Client: Here are my target and starting nanobody. How do they sit together?

Target, bacterial holo-[acyl-carrier-protein] synthase: MIIGIGVDVCDISRWEAAVQRHPGMVRKMLTHTEAVMPARSQAARFAAKEALYKALGGGEGLSWQDCEVVTDGEAVRFELRGSLARRAEELGVRRVHLSLTHDAGVAVAMVVCEG

Nanobody: QVQLQESGGGLVQAGGSLRLSCAASGRTFGIDVMGWFRQAPGKEREFVAAISWRGGMTNYADSVKGRFTISRDNAKNTVYLQMNSLKPEDTAVYYCAADSIYSEDDSDFYWGQGTQVTVSS

In silico complex, binder last:
Amino acid sequence: MIIGIGVDVCDISRWEAAVQRHPGMVRKMLTHTEAVMPARSQAARFAAKEALYKALGGGEGLSWQDCEVVTDGEAVRFELRGSLARRAEELGVRRVHLSLTHDAGVAVAMVVCEG
Amino acid sequence: QVQLQESGGGLVQAGGSLRLSCAASGRTFGIDVMGWFRQAPGKEREFVAAISWRGGMTNYADSVKGRFTISRDNAKNTVYLQMNSLKPEDTAVYYCAADSIYSEDDSDFYWGQGTQVTVSS
Repeated sequence: MIIGIGVDVCDISRWEAAVQRHPGMVRKMLTHTEAVMPARSQAARFAAKEALYKALGGGEGLSWQDCEVVTDGEAVRFELRGSLARRAEELGVRRVHLSLTHDAGVAVAMVVCEG
Repeated sequence: QVQLQESGGGLVQAGGSLRLSCAASGRTFGIDVMGWFRQAPGKEREFVAAISWRGGMTNYADSVKGRFTISRDNAKNTVYLQMNSLKPEDTAVYYCAADSIYSEDDSDFYWGQGTQVTVSS
């Protein structure tokens, strides 16, 4: 059963500009591992986290640091912990599907939470 | 442009609480993240907390995690910082900040004027 769906889009050039600002805030949305990646990969991960939030139905008390987009061979997936793992459990989510792409200067993420 | 106005600072005893508010006005639809920084005398301005505009996901500096809570009221374009269990080390000027990824304007990062928080022992 689909519990929620989220999609988000992030402009890669605007992401690059935002992350270079000091003292900017957008880099703090990523884990350390994510923050050292190339800009297009970072933009995709930012979009992925925003999409996950929408798929989990929103709300308060959720930390960007409680999810990380990890590569597994040629696929990507979330690792969830803390606040986000608890929210997923509360909603009866058994699987979180993630797909990322970037083309035409934008990064796109789609998330499906399945129970 | 975006204008940010802080309020709620003041003097409080250690262990006490304060709630800061930051009202955003102007072209607020371009904002993606709002948050708080603070600057103690003689120190660099440091990150305190942030909240996503489009979501509600947050991040906190380690020094305030568990004691401070950031929240947003969408209807009022206002971000709050609830500060509990205050310590003398929290004494600083607190600045609201807004950061934009999707804005087409040249000015992508905005500061408020600051509000003083003084925590006495």

Consultant: All structures and binding effects here are computed, not measured. In CDR2, M57 rests against target Y53, L62 and W64, while T58 pairs with that loop's backbone. V33 in CDR1 covers target M25 and M29, with framework aromatics alongside. CDR3 reaches from target R21 to V9 and C10.

Client: What does the nanobody mutant M57F+S100I do?

Consultant: Predicted affinity decreases sharply. The edits enlarge a CDR2 contact and a CDR3 residue that grazes target R21, but no reliable pose emerges to explain the loss.

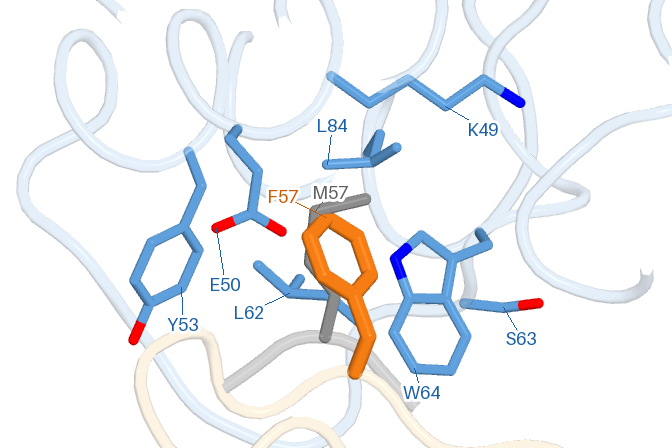
M57F near target Y53, L62 and W64, with the old side chain gray, the new one orange and target residues blue. Here and below, any dashes link polar atoms that lie close in one sampled model; the discussion ignores those that don't recur across predictions.

Client: And S100T+S103T?

Consultant: The modelled interface deteriorates. Both CDR3 serines gain a methyl group. T100 still only brushes target R21, and T103 adds a backbone hydrogen bond to target R14, so the cause is unclear.

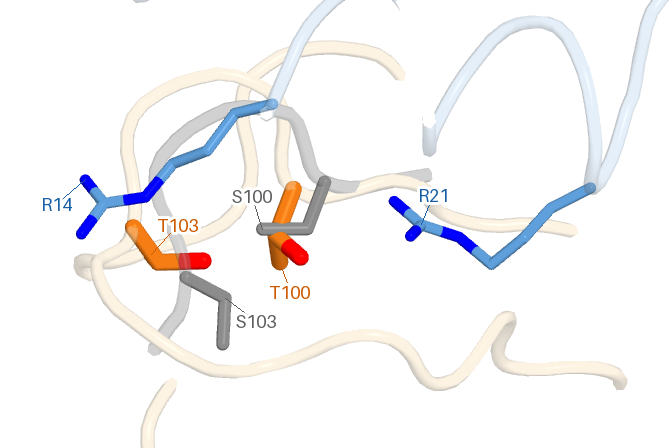
S100T+S103T beside target R14 and R21.

Client: What about V33I+D99V+Y102K+F109E?

Consultant: A predicted gain, making this the parent sequence for further edits. V99 trades a salt bridge with target R21 for packing against target H22, M25 and V26, plausibly suiting that largely nonpolar patch. K102 leaves target V9 and C10 to pair with target D8. I33 keeps the same methionine partners, and E109 lies against target R21 and H22. No single edit can take the credit.

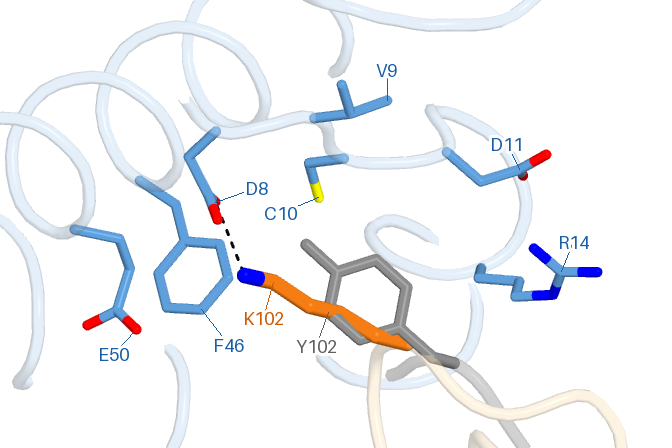
Y102K among target D8, V9, C10 and F46.

Client: How does I33L+I51Y fare?

Consultant: Predicted affinity decreases. L33 picks up target V26 as binder V99 loses it, and position 51 in CDR2 gives up its faint touch on target W64. The added aromatic bulk apparently offers the interface little.

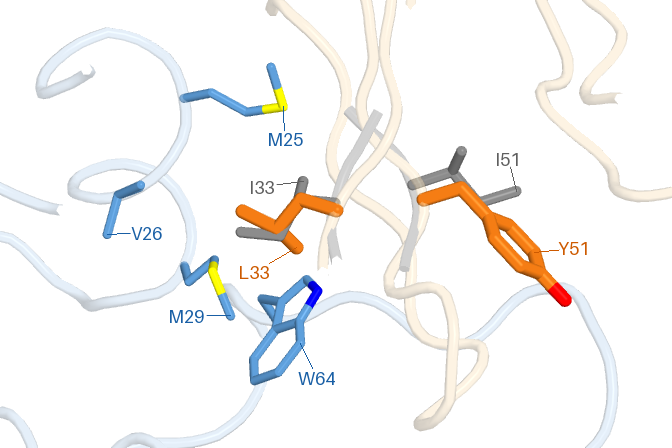
I33L+I51Y with target M25, V26, M29 and W64.

Client: And I51T+G55I+A97F+D106F?

Consultant: This is predicted to diminish binding. T51 stays marginal, while I55 meets target Y53, F97 meets target H22 and M25, and F106's backbone bonds to target R14. Binder T58 loses its backbone bond to target W64, though the contacts single out no cause.

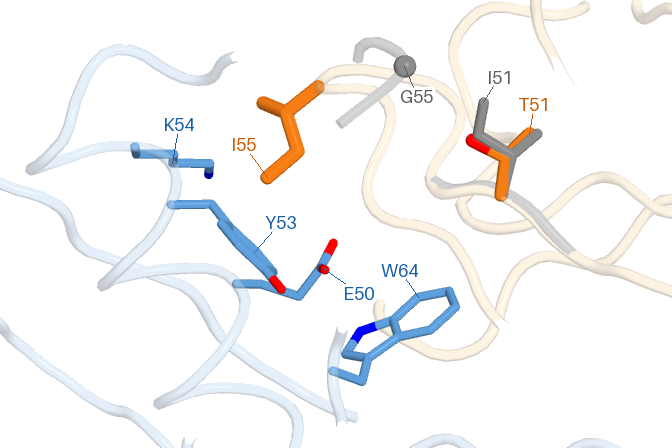
G55I+I51T near target Y53 and W64, with the old binder laid onto the new pose.

Client: What happens with I51L+S52L+G56R+D108Y?

Consultant: A large predicted loss. R56 forms a salt bridge with target E60, but the glycine's backbone bond to target L62 disappears. Y108 gives up a salt bridge with target R21. These losses may outweigh L52's added packing against target M29 and E50; L51 remains peripheral.

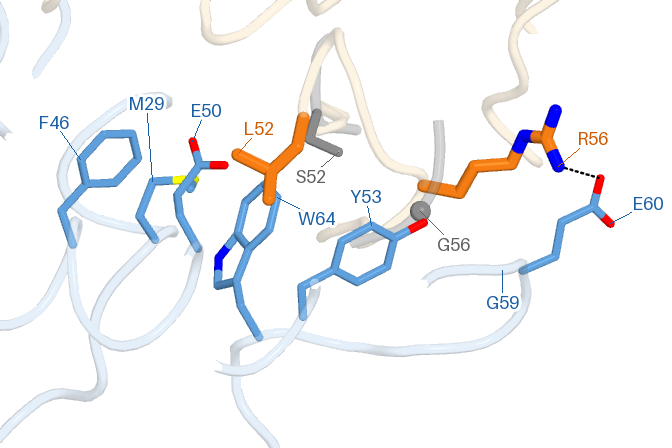
G56R+S52L near target M29, E50, E60 and W64.

Client: What about M57V alone?

Consultant: Predicted affinity decreases steeply, and there is no dependable pose. Short, branched valine probably cannot match methionine's reach among target Y53, L62, S63 and W64.

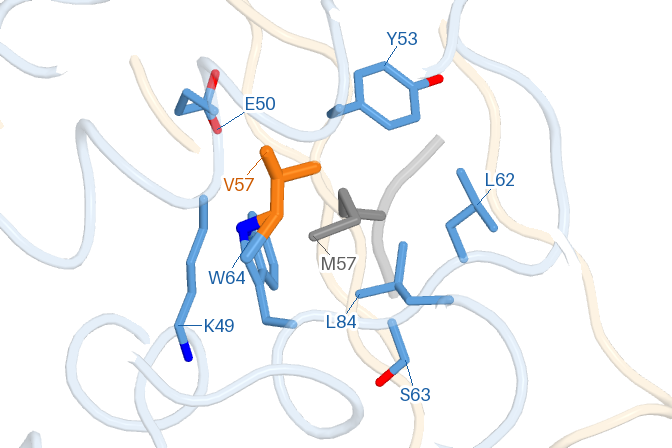
M57V beside target Y53, L62, S63 and W64.

Client: And A50W?

Consultant: It is predicted to diminish binding greatly. This CDR2 alanine sits against target M25. Tryptophan may simply be too big, although the mutant's placement is too uncertain to tell.

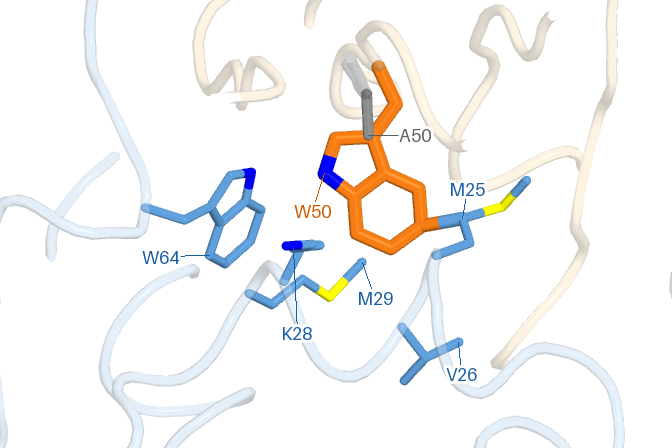
A50W near target M25, K28, M29 and W64.

Client: How about A50Y?

Consultant: The modelled interface deteriorates badly. Tyrosine touches target M25, K28, M29 and W64 and hydrogen-bonds to the target backbone, yet binder F37 and V99 lose contacts. A large ring here seems to disturb the surrounding fit.

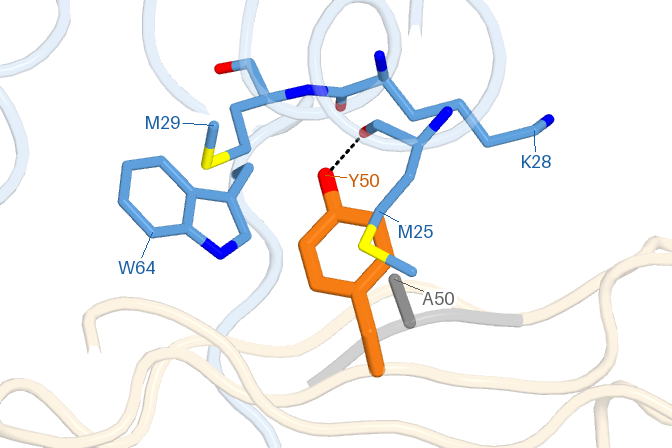
A50Y with target M25, K28, M29 and W64.

Client: What does R54A+M57L do?

Consultant: It gives a predicted loss. A54 settles against target Y53, while L57 keeps most of methionine's partners, exchanging target S63 for K49. These contacts don't explain the decline.

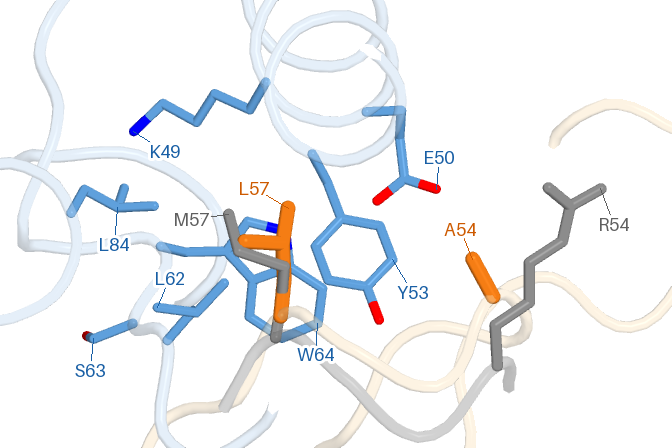
M57L+R54A near target K49, Y53, L62 and W64.

Client: And M57F+N59D?

Consultant: The modelled interface improves, and this becomes the parent sequence. F57 keeps methionine's partners and adds target K49, C67 and L84, suggesting that the ring fills the pocket more completely. D59 loses a hydrogen bond to the backbone of target K28 but lies against that lysine, whose positive charge may suit it.

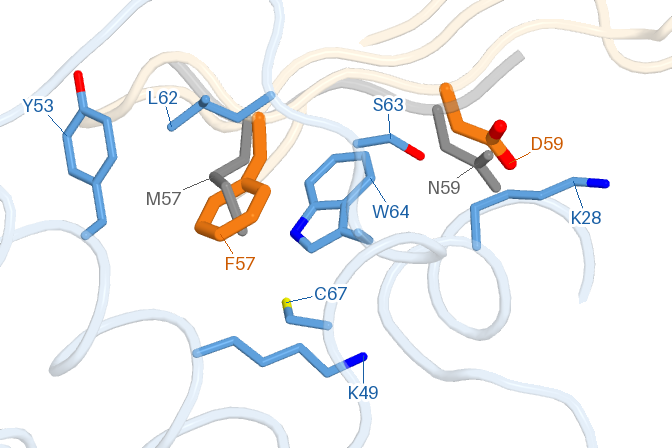
M57F+N59D among target K28, K49, Y53, W64 and C67.

Client: What about F57L?

Consultant: Predicted affinity decreases markedly. Leucine retains target Y53, L62 and W64 but loses target K49, S63, C67 and L84. This lone edit isolates phenylalanine's advantage, which probably lies in its size and flat shape.

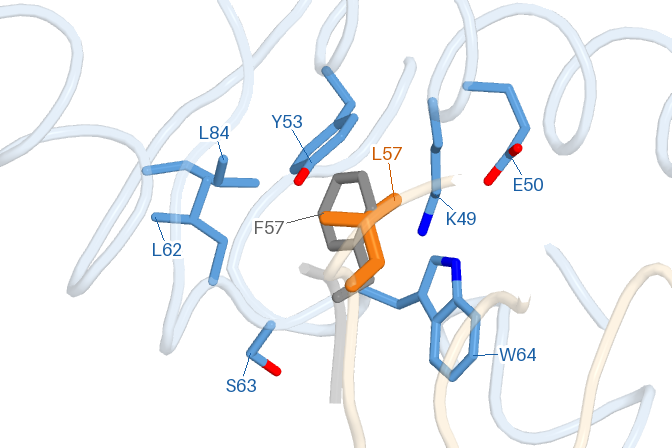
F57L beside target K49, Y53, W64 and L84.

Client: How does V99L+S100I fare?

Consultant: It is predicted to boost binding, and both edits carry forward. L99 keeps target M25 while releasing target H22 and V26, and I100 gains a backbone bond to target R14. The parent sequence now includes both M57F and S100I, which fared poorly together at the start, so their effect appears to depend on the surrounding sequence.

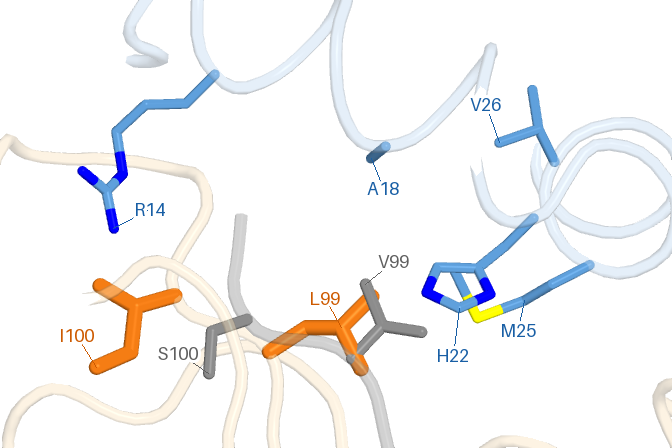
V99L+S100I near target R14, A18, H22 and M25.

Client: And I101L?

Consultant: Predicted affinity increases, so L101 joins the parent sequence. It preserves the backbone pairing with target D11 and contact with target W15, and adds target R14 and F46. Moving the side chain's branch outward may improve the fit, even though binder K102 loses some packing.

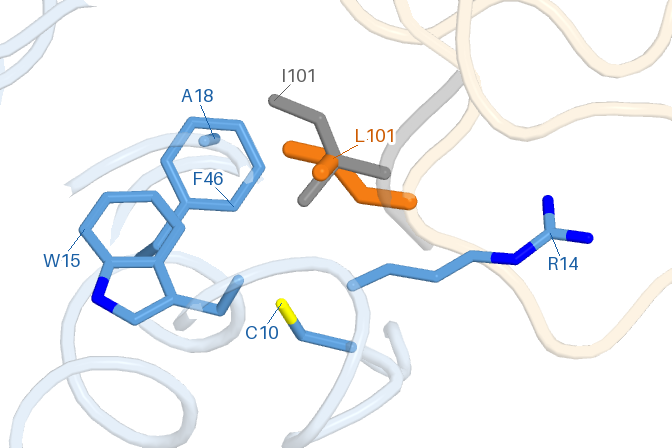
I101L among target R14, W15 and F46.

Client: What happens with I100F+K102L+D106Y+D108E?

Consultant: A large predicted loss. F100 and Y106 retain backbone bonds to target R14, and E108 preserves the salt bridge with target R21. L102 meets target V9 but loses lysine's backbone bond to target R14. Removing a positive charge near target D8 might hurt, but the edits can't be separated.

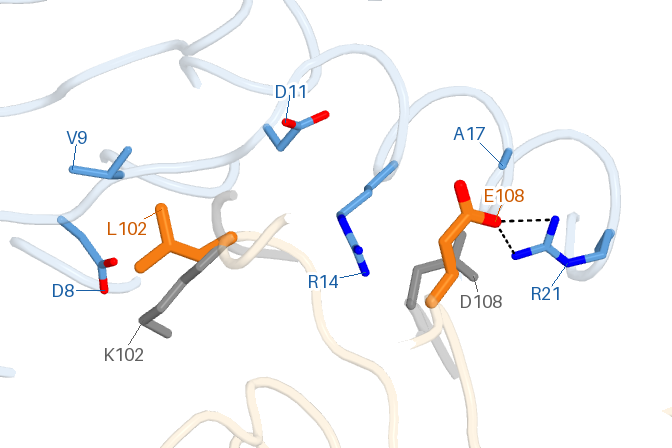
K102L+D108E near target D8, V9, R14 and R21.

Client: How about I33V+E109V?

Consultant: The modelled interface deteriorates sharply. V33 still touches target M29, F46 and W64. V109 stays against target H22 but cannot reproduce glutamate's hydrogen bond to it or its salt bridge with target R21, a plausible source of the loss.

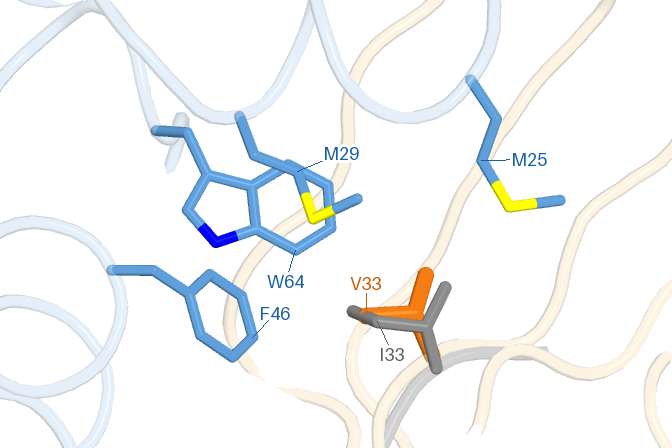
I33V with target M25, M29, F46 and W64.

Client: And S107E?

Consultant: Predicted affinity is essentially unchanged, and the parent sequence stays. Either residue only skims target R14, so the added charge seems to find no firm partner.

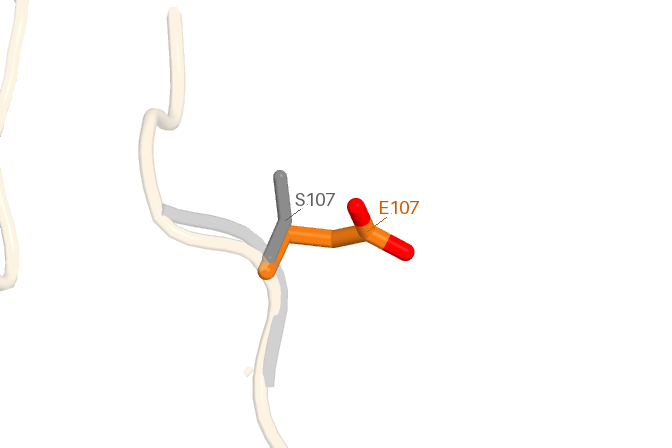
S107E, with no target residue close enough to draw.

Client: What does F57M+E109F do?

Consultant: Restoring these starting residues is predicted to diminish binding greatly. M57 loses target L62, S63 and C67. F109 lies against target H22 and M25 but lacks glutamate's polar bonds. Either change could contribute.

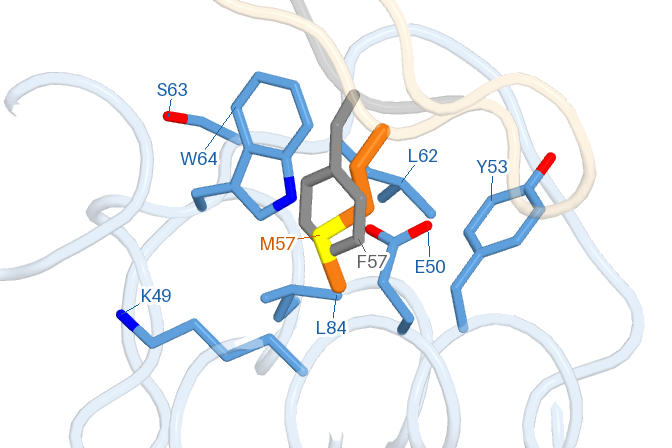
F57M beside target Y53, L62, W64 and L84.

Client: And G55L+L99S?

Consultant: Predicted affinity decreases steeply, with no trustworthy pose. Replacing glycine near target Y53 may strain the CDR2 turn, and small, polar serine is probably a poor substitute for leucine against target M25.

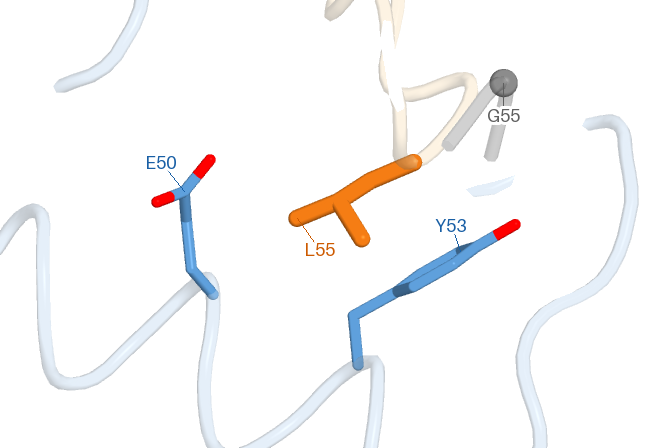
G55L near target E50 and Y53.

Client: Which design comes out best?

Consultant: The parent sequence carrying V33I+M57F+N59D+D99L+S100I+I101L+Y102K+F109E, a large predicted gain over the start with a confidently modelled interface.

Its sequence: QVQLQESGGGLVQAGGSLRLSCAASGRTFGIDIMGWFRQAPGKEREFVAAISWRGGFTDYADSVKGRFTISRDNAKNTVYLQMNSLKPEDTAVYYCAALILKSEDDSDEYWGQGTQVTVSS

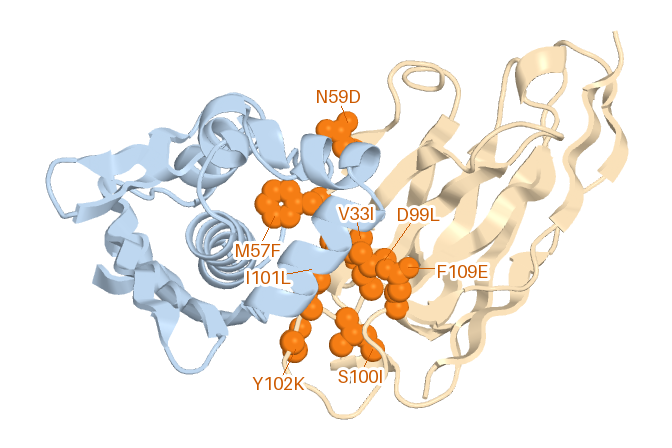
The final complex, with the target pale blue, the binder pale orange and side chains that differ from the start as orange spheres.

Client: So what does this target want from a binder?

Consultant: The predictions favor phenylalanine at binder position 57, in the pocket around target Y53, L62 and W64, and leucine at 101, against target R14, W15 and F46. Single edits support both choices, as well as keeping binder A50 small.

Combined edits suggest, less firmly, aliphatic side chains at binder 33 and 99 for the target's M25 and M29 patch, and lysine at binder 102. They also favor acidic residues at binder 59, beside target K28, and at 108 and 109, facing target R21. Backbone bonds hold CDR2 to target L62 and CDR3 to target D11 and R14.

The predictions argue against large aromatics at binder 50 and smaller side chains at 57. More tentatively, they discourage replacing binder G55 or G56, or making 109 nonpolar. Extra contacts alone are a poor guide, since several bulkier mutants gain them while predicted affinity decreases.